Editing a nanobody against an ABM domain-containing protein

A methionine sat on a helix of the target, an ABM domain-containing protein from Actinomycetes, with a proline beside it and arginines nearby. The binder was a 115-residue nanobody, and each trial edited the best design so far, called the template. All structures and binding changes were a model's predictions, not laboratory observations. Numbering is sequential along each chain.

Target: MDSHVLVIADVSCSPENAGEFGQVLHEFAAACRAEPGCLSYEVFRSEESPERYVSIERYADAAAFAAHRESGHFREIGLARLMPLTTARDVQMYDPPREVPPAGR

Starting nanobody: QVQLQESGGGLVQPGGSLRLSCAASGSIPGIDEVGWYRQPPGKQREWVATIDKDGKTEYADSVKGRFAISRDNAKNTVYLQMNDLKPEDTAVYYCNALLGYSFSWGQGTQVTVSS

In silico complex, binder last:
Amino acid sequence: MDSHVLVIADVSCSPENAGEFGQVLHEFAAACRAEPGCLSYEVFRSEESPERYVSIERYADAAAFAAHRESGHFREIGLARLMPLTTARDVQMYDPPREVPPAGR
Amino acid sequence: QVQLQESGGGLVQPGGSLRLSCAASGSIPGIDEVGWYRQPPGKQREWVATIDKDGKTEYADSVKGRFAISRDNAKNTVYLQMNDLKPEDTAVYYCNALLGYSFSWGQGTQVTVSS
């Protein structure tokens, strides 16, 4: 049993800014991974839509996620540097997903 | 789902003032941050100011001391009071709210500072 918070952030930028967006997002992810309560922070870029990125993030609990939102890097990189490059954003938060057992077992 | 609409832009002389509004069609979440951004002509969009659920504010260095962000939760509205306006403040101004919403930028509101 797991109490972590799962976050899936689906974020788009304009095609001309995709390189810069990716570089800033990489810097942001590195800062996030340094948070005591960040269990993982994984960044993916869509091959079919290179202006679209997805991050899959895990925080130890709700307090850890709150600390993430209050961090200096969230403000300085997320709000001040990533948001200006962002064209669309959909962030969803989940309790840990329930596993579906493999068939035939 | 919260939807945000910007208004209050216009043409103003240097040194003048304008107040921009960011109206929400639902309750602005108590834990969410609302931000103002701007896009000057031919330039990339840049952050201007943020206000959190508790009313704590932050500003970009270029506007600190001249702009004031505030919220009126009874009206579901965030304001940007812009004083001592300069030509470099000319831009389309946008607002957004972050956590818990799907988002794309709206049309914005044009501010033009010209003598």
């Amino acid at each position: 049993m797991d109490s972590h918070v799962l976050v899936i952030a689906d974020v788009s930028c304009s095609p001309e800014n995709a390189g810069e967006f990716g570089q800033v997002l990489h810097e942001f992810a590195a800062a996030c991974r340094a948070e005591p309560g960040c269990l993982s922070y994984e960044v993916f870029r869509s091959e079919e839509s290179p202006e679209r990125y997805v991050s899959i993030e895990r925080y130890a609990d709700a307090a850890a996620f709150a600390a993430h939102r209050e961090s200096g890097h969230f403000r300085e990189i997320g709000l001040a540097r990533l948001m200006p490059l962002t064209t669309a954003r959909d962030v969803q938060m989940y309790d840990p997903p329930r596993e579906v057992p493999p068939a035939g077992r | 789902q919260v939807q945000l609409q910007e208004s209050g832009g216009g043409l103003v002389q240097p040194g003048g003032s304008l107040r921009l509004s960011c109206a929400a069609s639902g309750s602005i979440p108590g834990i969410d941050e609302v931000g103002w951004y701007r896009q000057p002509p031919g330039k990339q969009r840049e952050w201007v100011a943020t206000i959190d659920k508790d009313g704590k504010t932050e500003y970009a260095d270029s506007v600190k001391g001249r702009f004031a962000i505030s919220r009126d939760n009874a009206k579901n509205t965030v304001y940007l009071q812009m004083n001592d306006l300069k030509p470099e403040d000319t831009a389309v101004y946008y607002c957004n709210a972050l956590l818990g919403y799907s988002f794309s930028w709206g049309q914005g509101t044009q501010v033009t500072v010209s003598s």

Initially, the nanobody's framework residues Y37, R45 and W105 gathered around the target's M83 and P84. Its CDR3 loop followed the target strand containing R89, while its D32 and E58 formed salt bridges with the target's R69 and R75, respectively.

The first trial made L98K/F103M in CDR3, and predicted affinity fell far below the template's. L98 had rested against the target's F74 and L79, and F103 against M83, A88 and R89. The variant could not be placed reliably, so its contacts were unknown. A lysine near the target's arginines may have been repelled, but the edits were not separated.

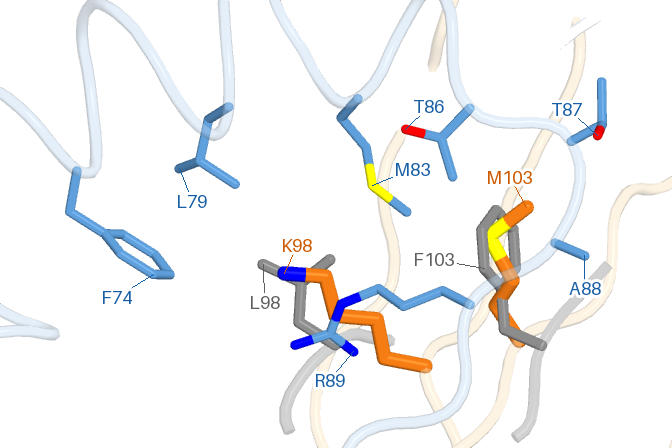
L98K/F103M near the target's F74, L79, M83 and R89, with old side chains gray, new ones orange and target residues blue. These views use one predicted model apiece and draw its polar contacts as dashes; the text counts only contacts that most of the models share.

Carrying K56I in CDR2, the binder was predicted to bind worse than the template. The lysine had no stable contact, and the isoleucine only grazed the target's R75. Elsewhere the binder's Q44 lost its hydrogen bond to the target's N17, and CDR3 contacts shifted. Nothing at the edited position explained the decline.

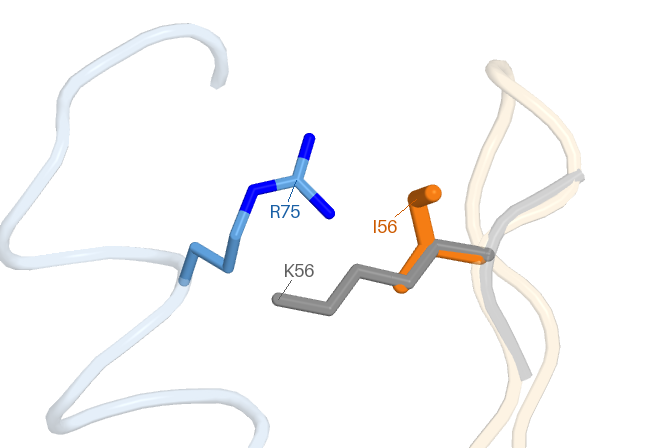
K56I beside the target's R75, with the old binder laid onto the new pose.

Given L98I/L99Y, the model expected essentially unaltered binding, and the template stayed. I98 lay against the target's M83 instead of F74 and L79, while Y99 gave up the leucine's contact with R69. The binder's Y101 settled against the target's F65 and V91, perhaps offsetting the losses.

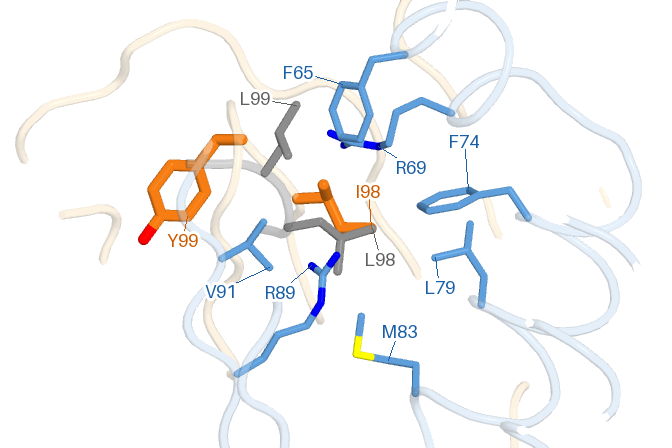
L98I/L99Y among the target's R69, F74, L79 and M83.

With Y101S/F103M, computed affinity was higher, and this variant became the template. Y101 had only brushed the target's R89 and V91, whereas S101 made a backbone-to-backbone hydrogen bond with V91. M103 kept the phenylalanine's nonpolar contacts but lost its backbone bond to R89. The binder's N96 now met the target's M83, and its R45 bonded to the backbone of P84. Slimmer side chains may have let the loop settle, though neither edit could be credited alone.

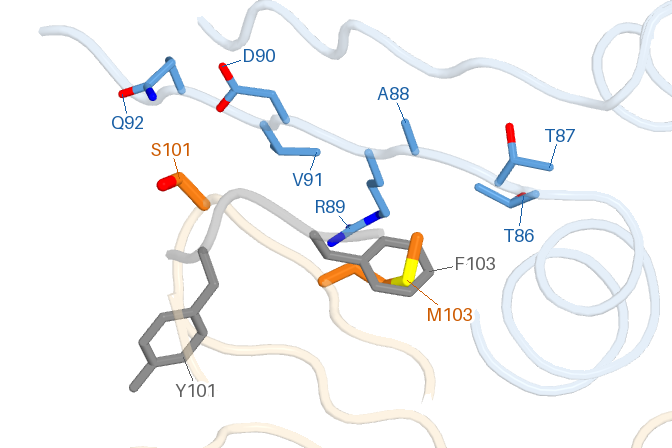
Y101S/F103M along the target's T86 to Q92.

Carrying N96D/S101G, the binder bound worse in the model. D96 exchanged the contact with the target's M83 for a salt bridge with R89, and G101 kept the backbone bond to V91. Either a charge beside the methionine or a more flexible loop could have been the cost.

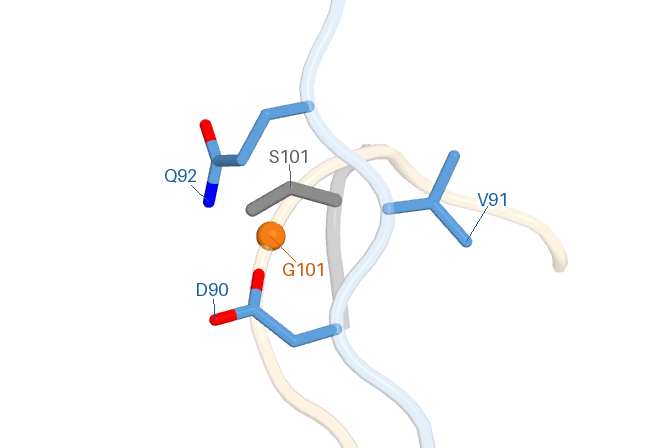
S101G beside the target's D90, V91 and Q92.

Given L98E, the model expected diminished binding. The leucine had lain against the target's M83 and R89. The glutamate formed salt bridges with R69 and R89, but the binder's D32 lost its own bridge to R69. The new ion pairs apparently did not repay the lost nonpolar contact and the cost of stripping water from a carboxylate.

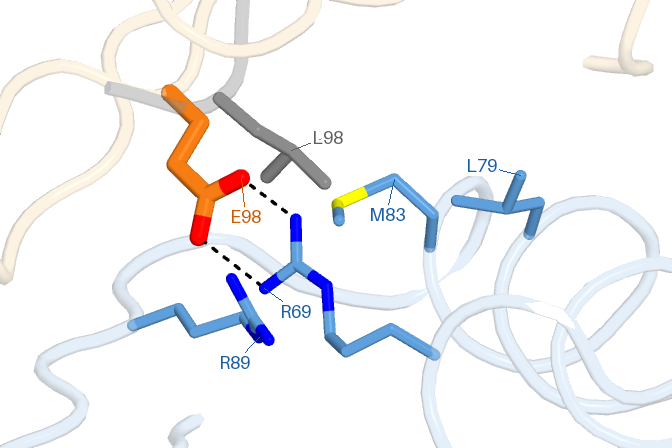
L98E among the target's R69, L79, M83 and R89.

For D32Y in CDR1, predicted affinity was lower than the template's. The aspartate had paired with the target's R69, while the tyrosine found no lasting partner. This single edit suggested that the salt bridge was worth keeping.

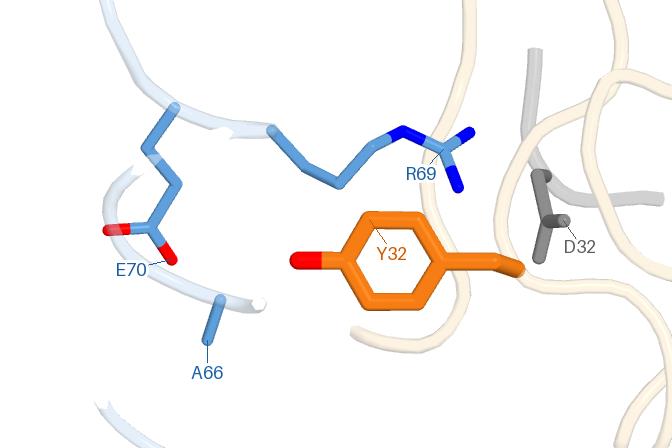
D32Y near the target's A66, R69 and E70.

Carrying S101Q, the binder was modelled to bind much like the template, which was retained. The backbone bond to the target's V91 gave way to contact with V91 and M93 through the longer residue. That bond therefore seemed replaceable.

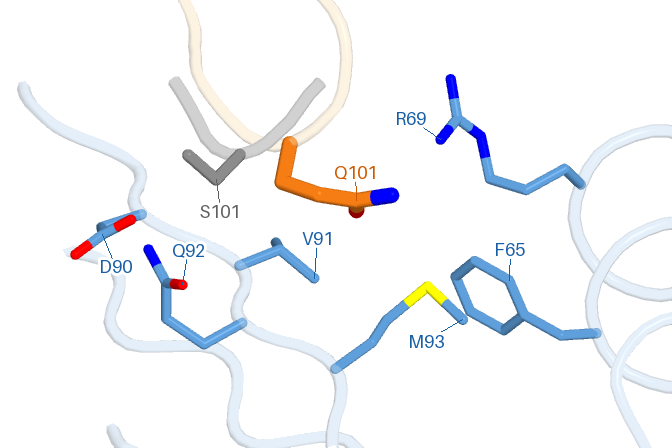
S101Q near the target's V91 and M93.

Given T50V/L98Y, the model expected weaker binding. In CDR2, V50 leaned on the target's L79, which the threonine had scarcely reached. Y98 hydrogen-bonded to the target's R89 and stayed against it, but both this position and the binder's N96 lost touch with M83. The ring may have fitted poorly, although T50V could also have contributed.

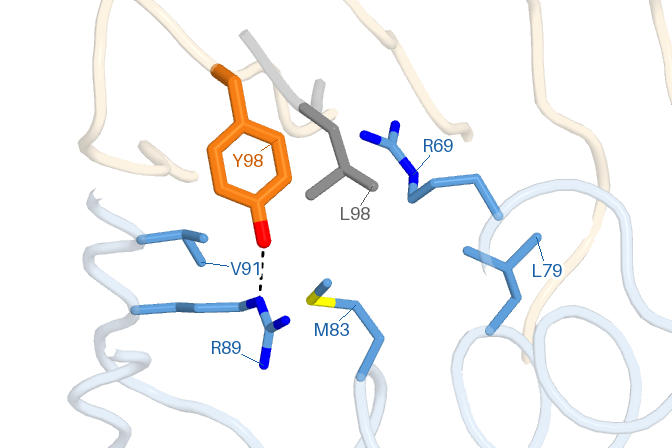
L98Y among the target's R69, L79, M83 and R89.

With E58T/N96D, predicted affinity dropped sharply. In CDR2, the short, neutral T58 lost the glutamate's salt bridge and packing with the target's R75. D96 again left M83 for R89, and the binder's D32 parted from the target's R69. Both variants containing D96 had declined, and losing the R75 pairing may have deepened this fall.

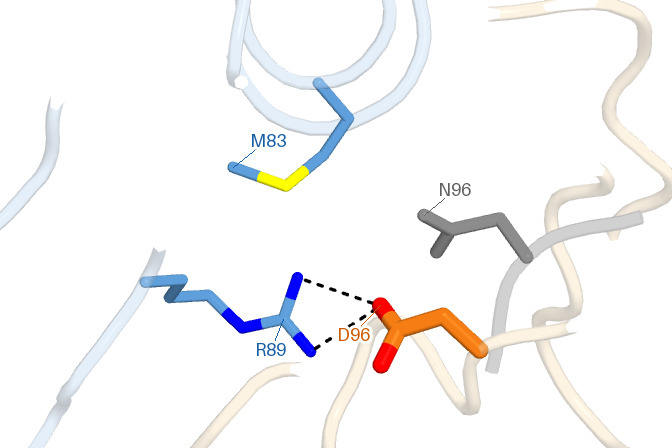
N96D between the target's M83 and R89.

Carrying G100V in CDR3, the binder was predicted to bind better, and the edit entered the template. The glycine had only skimmed the target's R89. V100 hydrogen-bonded through its backbone to R69, and the binder's M103 added contact with the target's T86. Replacing a flexible glycine probably helped hold the loop in a useful shape.

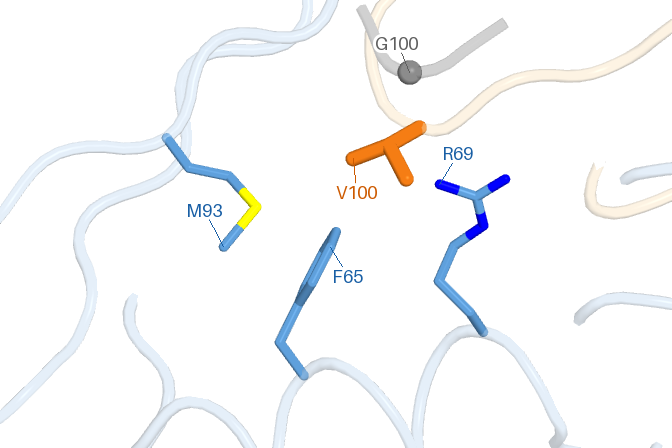
G100V near the target's F65, R69 and M93.

Given N96V/S102H, the model expected greatly diminished binding. V96 hardly reached the target's M83, against which the asparagine had rested, and H102, like the serine, made only glancing contacts near R89. The framework's R45 and W105 lost their bonds to the target backbone at P84 and T86, suggesting a wider disturbance that could not be assigned to either edit.

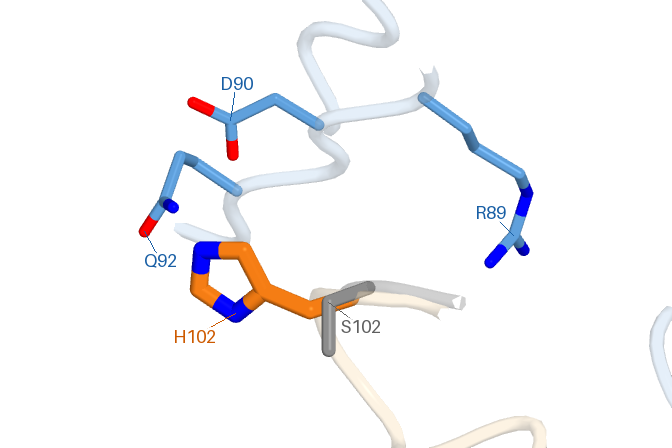
S102H beside the target's R89, D90 and Q92.

For L98Q, computed affinity was lower. In this template the leucine touched the target's F74 and R89. The glutamine lay against L79 and M83 and hydrogen-bonded to R89. As with glutamate, a polar group seemed a poor exchange for hydrocarbon in this partly nonpolar recess.

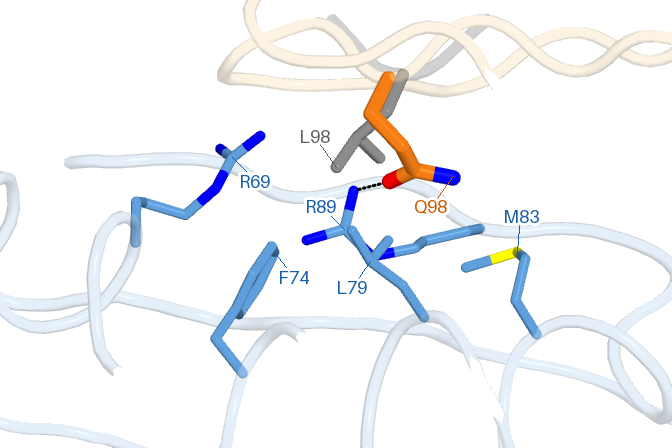
L98Q among the target's F74, L79, M83 and R89.

Carrying N96F/S101N, the binder bound far worse in the model. F96 still touched the target's M83, and N101 kept its backbone pairing with V91 while adding a bond to that residue's backbone. However, the binder's M103 lost M83 and its V100 lost R69. The bulky ring may have displaced its neighbours, but it was not tested alone.

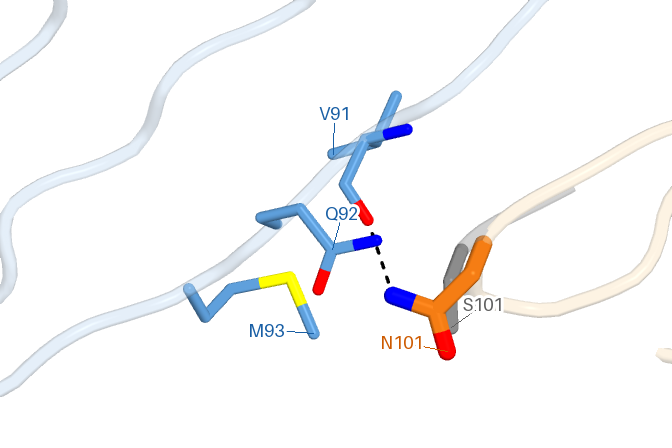
S101N beside the target's V91, Q92 and M93.

Given V100L, the model expected about the same binding, and valine stayed. The leucine reached the target's M93 in place of the backbone bond to R69. Either aliphatic residue seemed to serve, consistent with a benefit from replacing glycine.

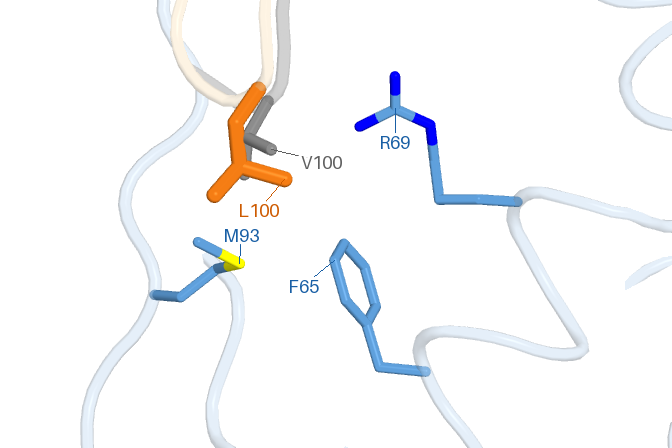
V100L near the target's F65, R69 and M93.

With E33Y in CDR1, predicted affinity rose, and the variant became the template. The glutamate had rested on the target's L79. The tyrosine spread across F74, R75 and L79 and hydrogen-bonded to the backbone of R69. Its ring presumably suited this largely nonpolar helical surface better than a carboxylate, while its hydroxyl could still find a polar partner.

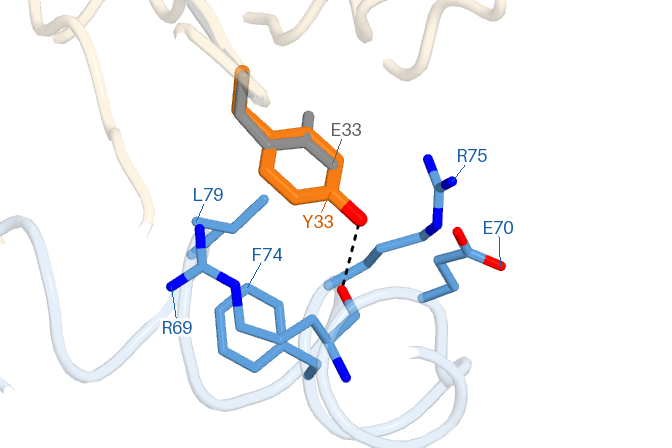
E33Y against the target's R69, F74, R75 and L79.

Carrying K56I on this template, the binder was predicted to bind about as well as before, and the edit was not kept. It removed a positive charge near the target's R75, but the isoleucine held no contact. Relieving that apparent repulsion brought no evident gain.

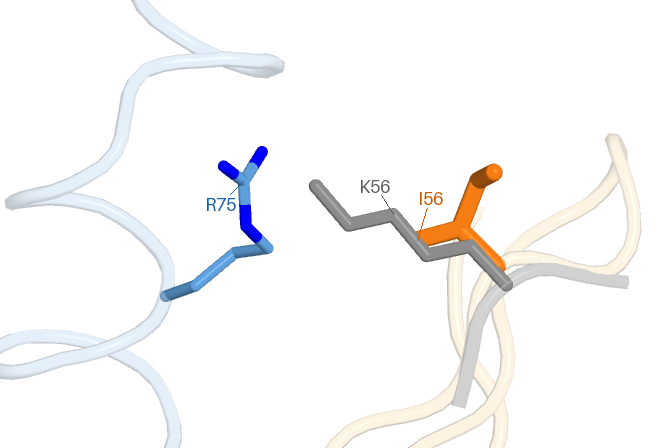
K56I near the target's R75.

The best design thus carried E33Y/G100V/Y101S/F103M. It had a confidently modelled interface and was predicted to bind far better than the starting nanobody.

Final nanobody: QVQLQESGGGLVQPGGSLRLSCAASGSIPGIDYVGWYRQPPGKQREWVATIDKDGKTEYADSVKGRFAISRDNAKNTVYLQMNDLKPEDTAVYYCNALLVSSMSWGQGTQVTVSS

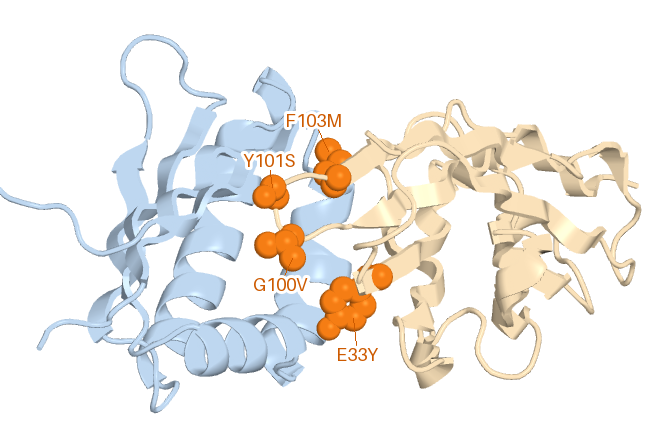
The final complex, with the target pale blue, the binder pale orange and side chains that differ from the start as orange spheres.

The predictions favored a binder that covered the target's M83 and P84 with Y37, R45, N96, M103 and W105, and the patch around F74 and L79 with a tyrosine at 33 and an aliphatic residue at 98. They favored an acid at 32 facing the target's R69 and, less certainly, glutamate at 58 against R75. Along the target strand, CDR3 did well with valine or leucine at 100, serine or glutamine at 101, and methionine at 103.

The changes to avoid were charged or polar residues at the binder's position 98 and, probably, replacements for N96, which declined every time but always accompanied another edit. New salt bridges to the target's R89 never came with better predicted binding. The model's gains came with a nonpolar surface better covered and a CDR3 that appeared better seated.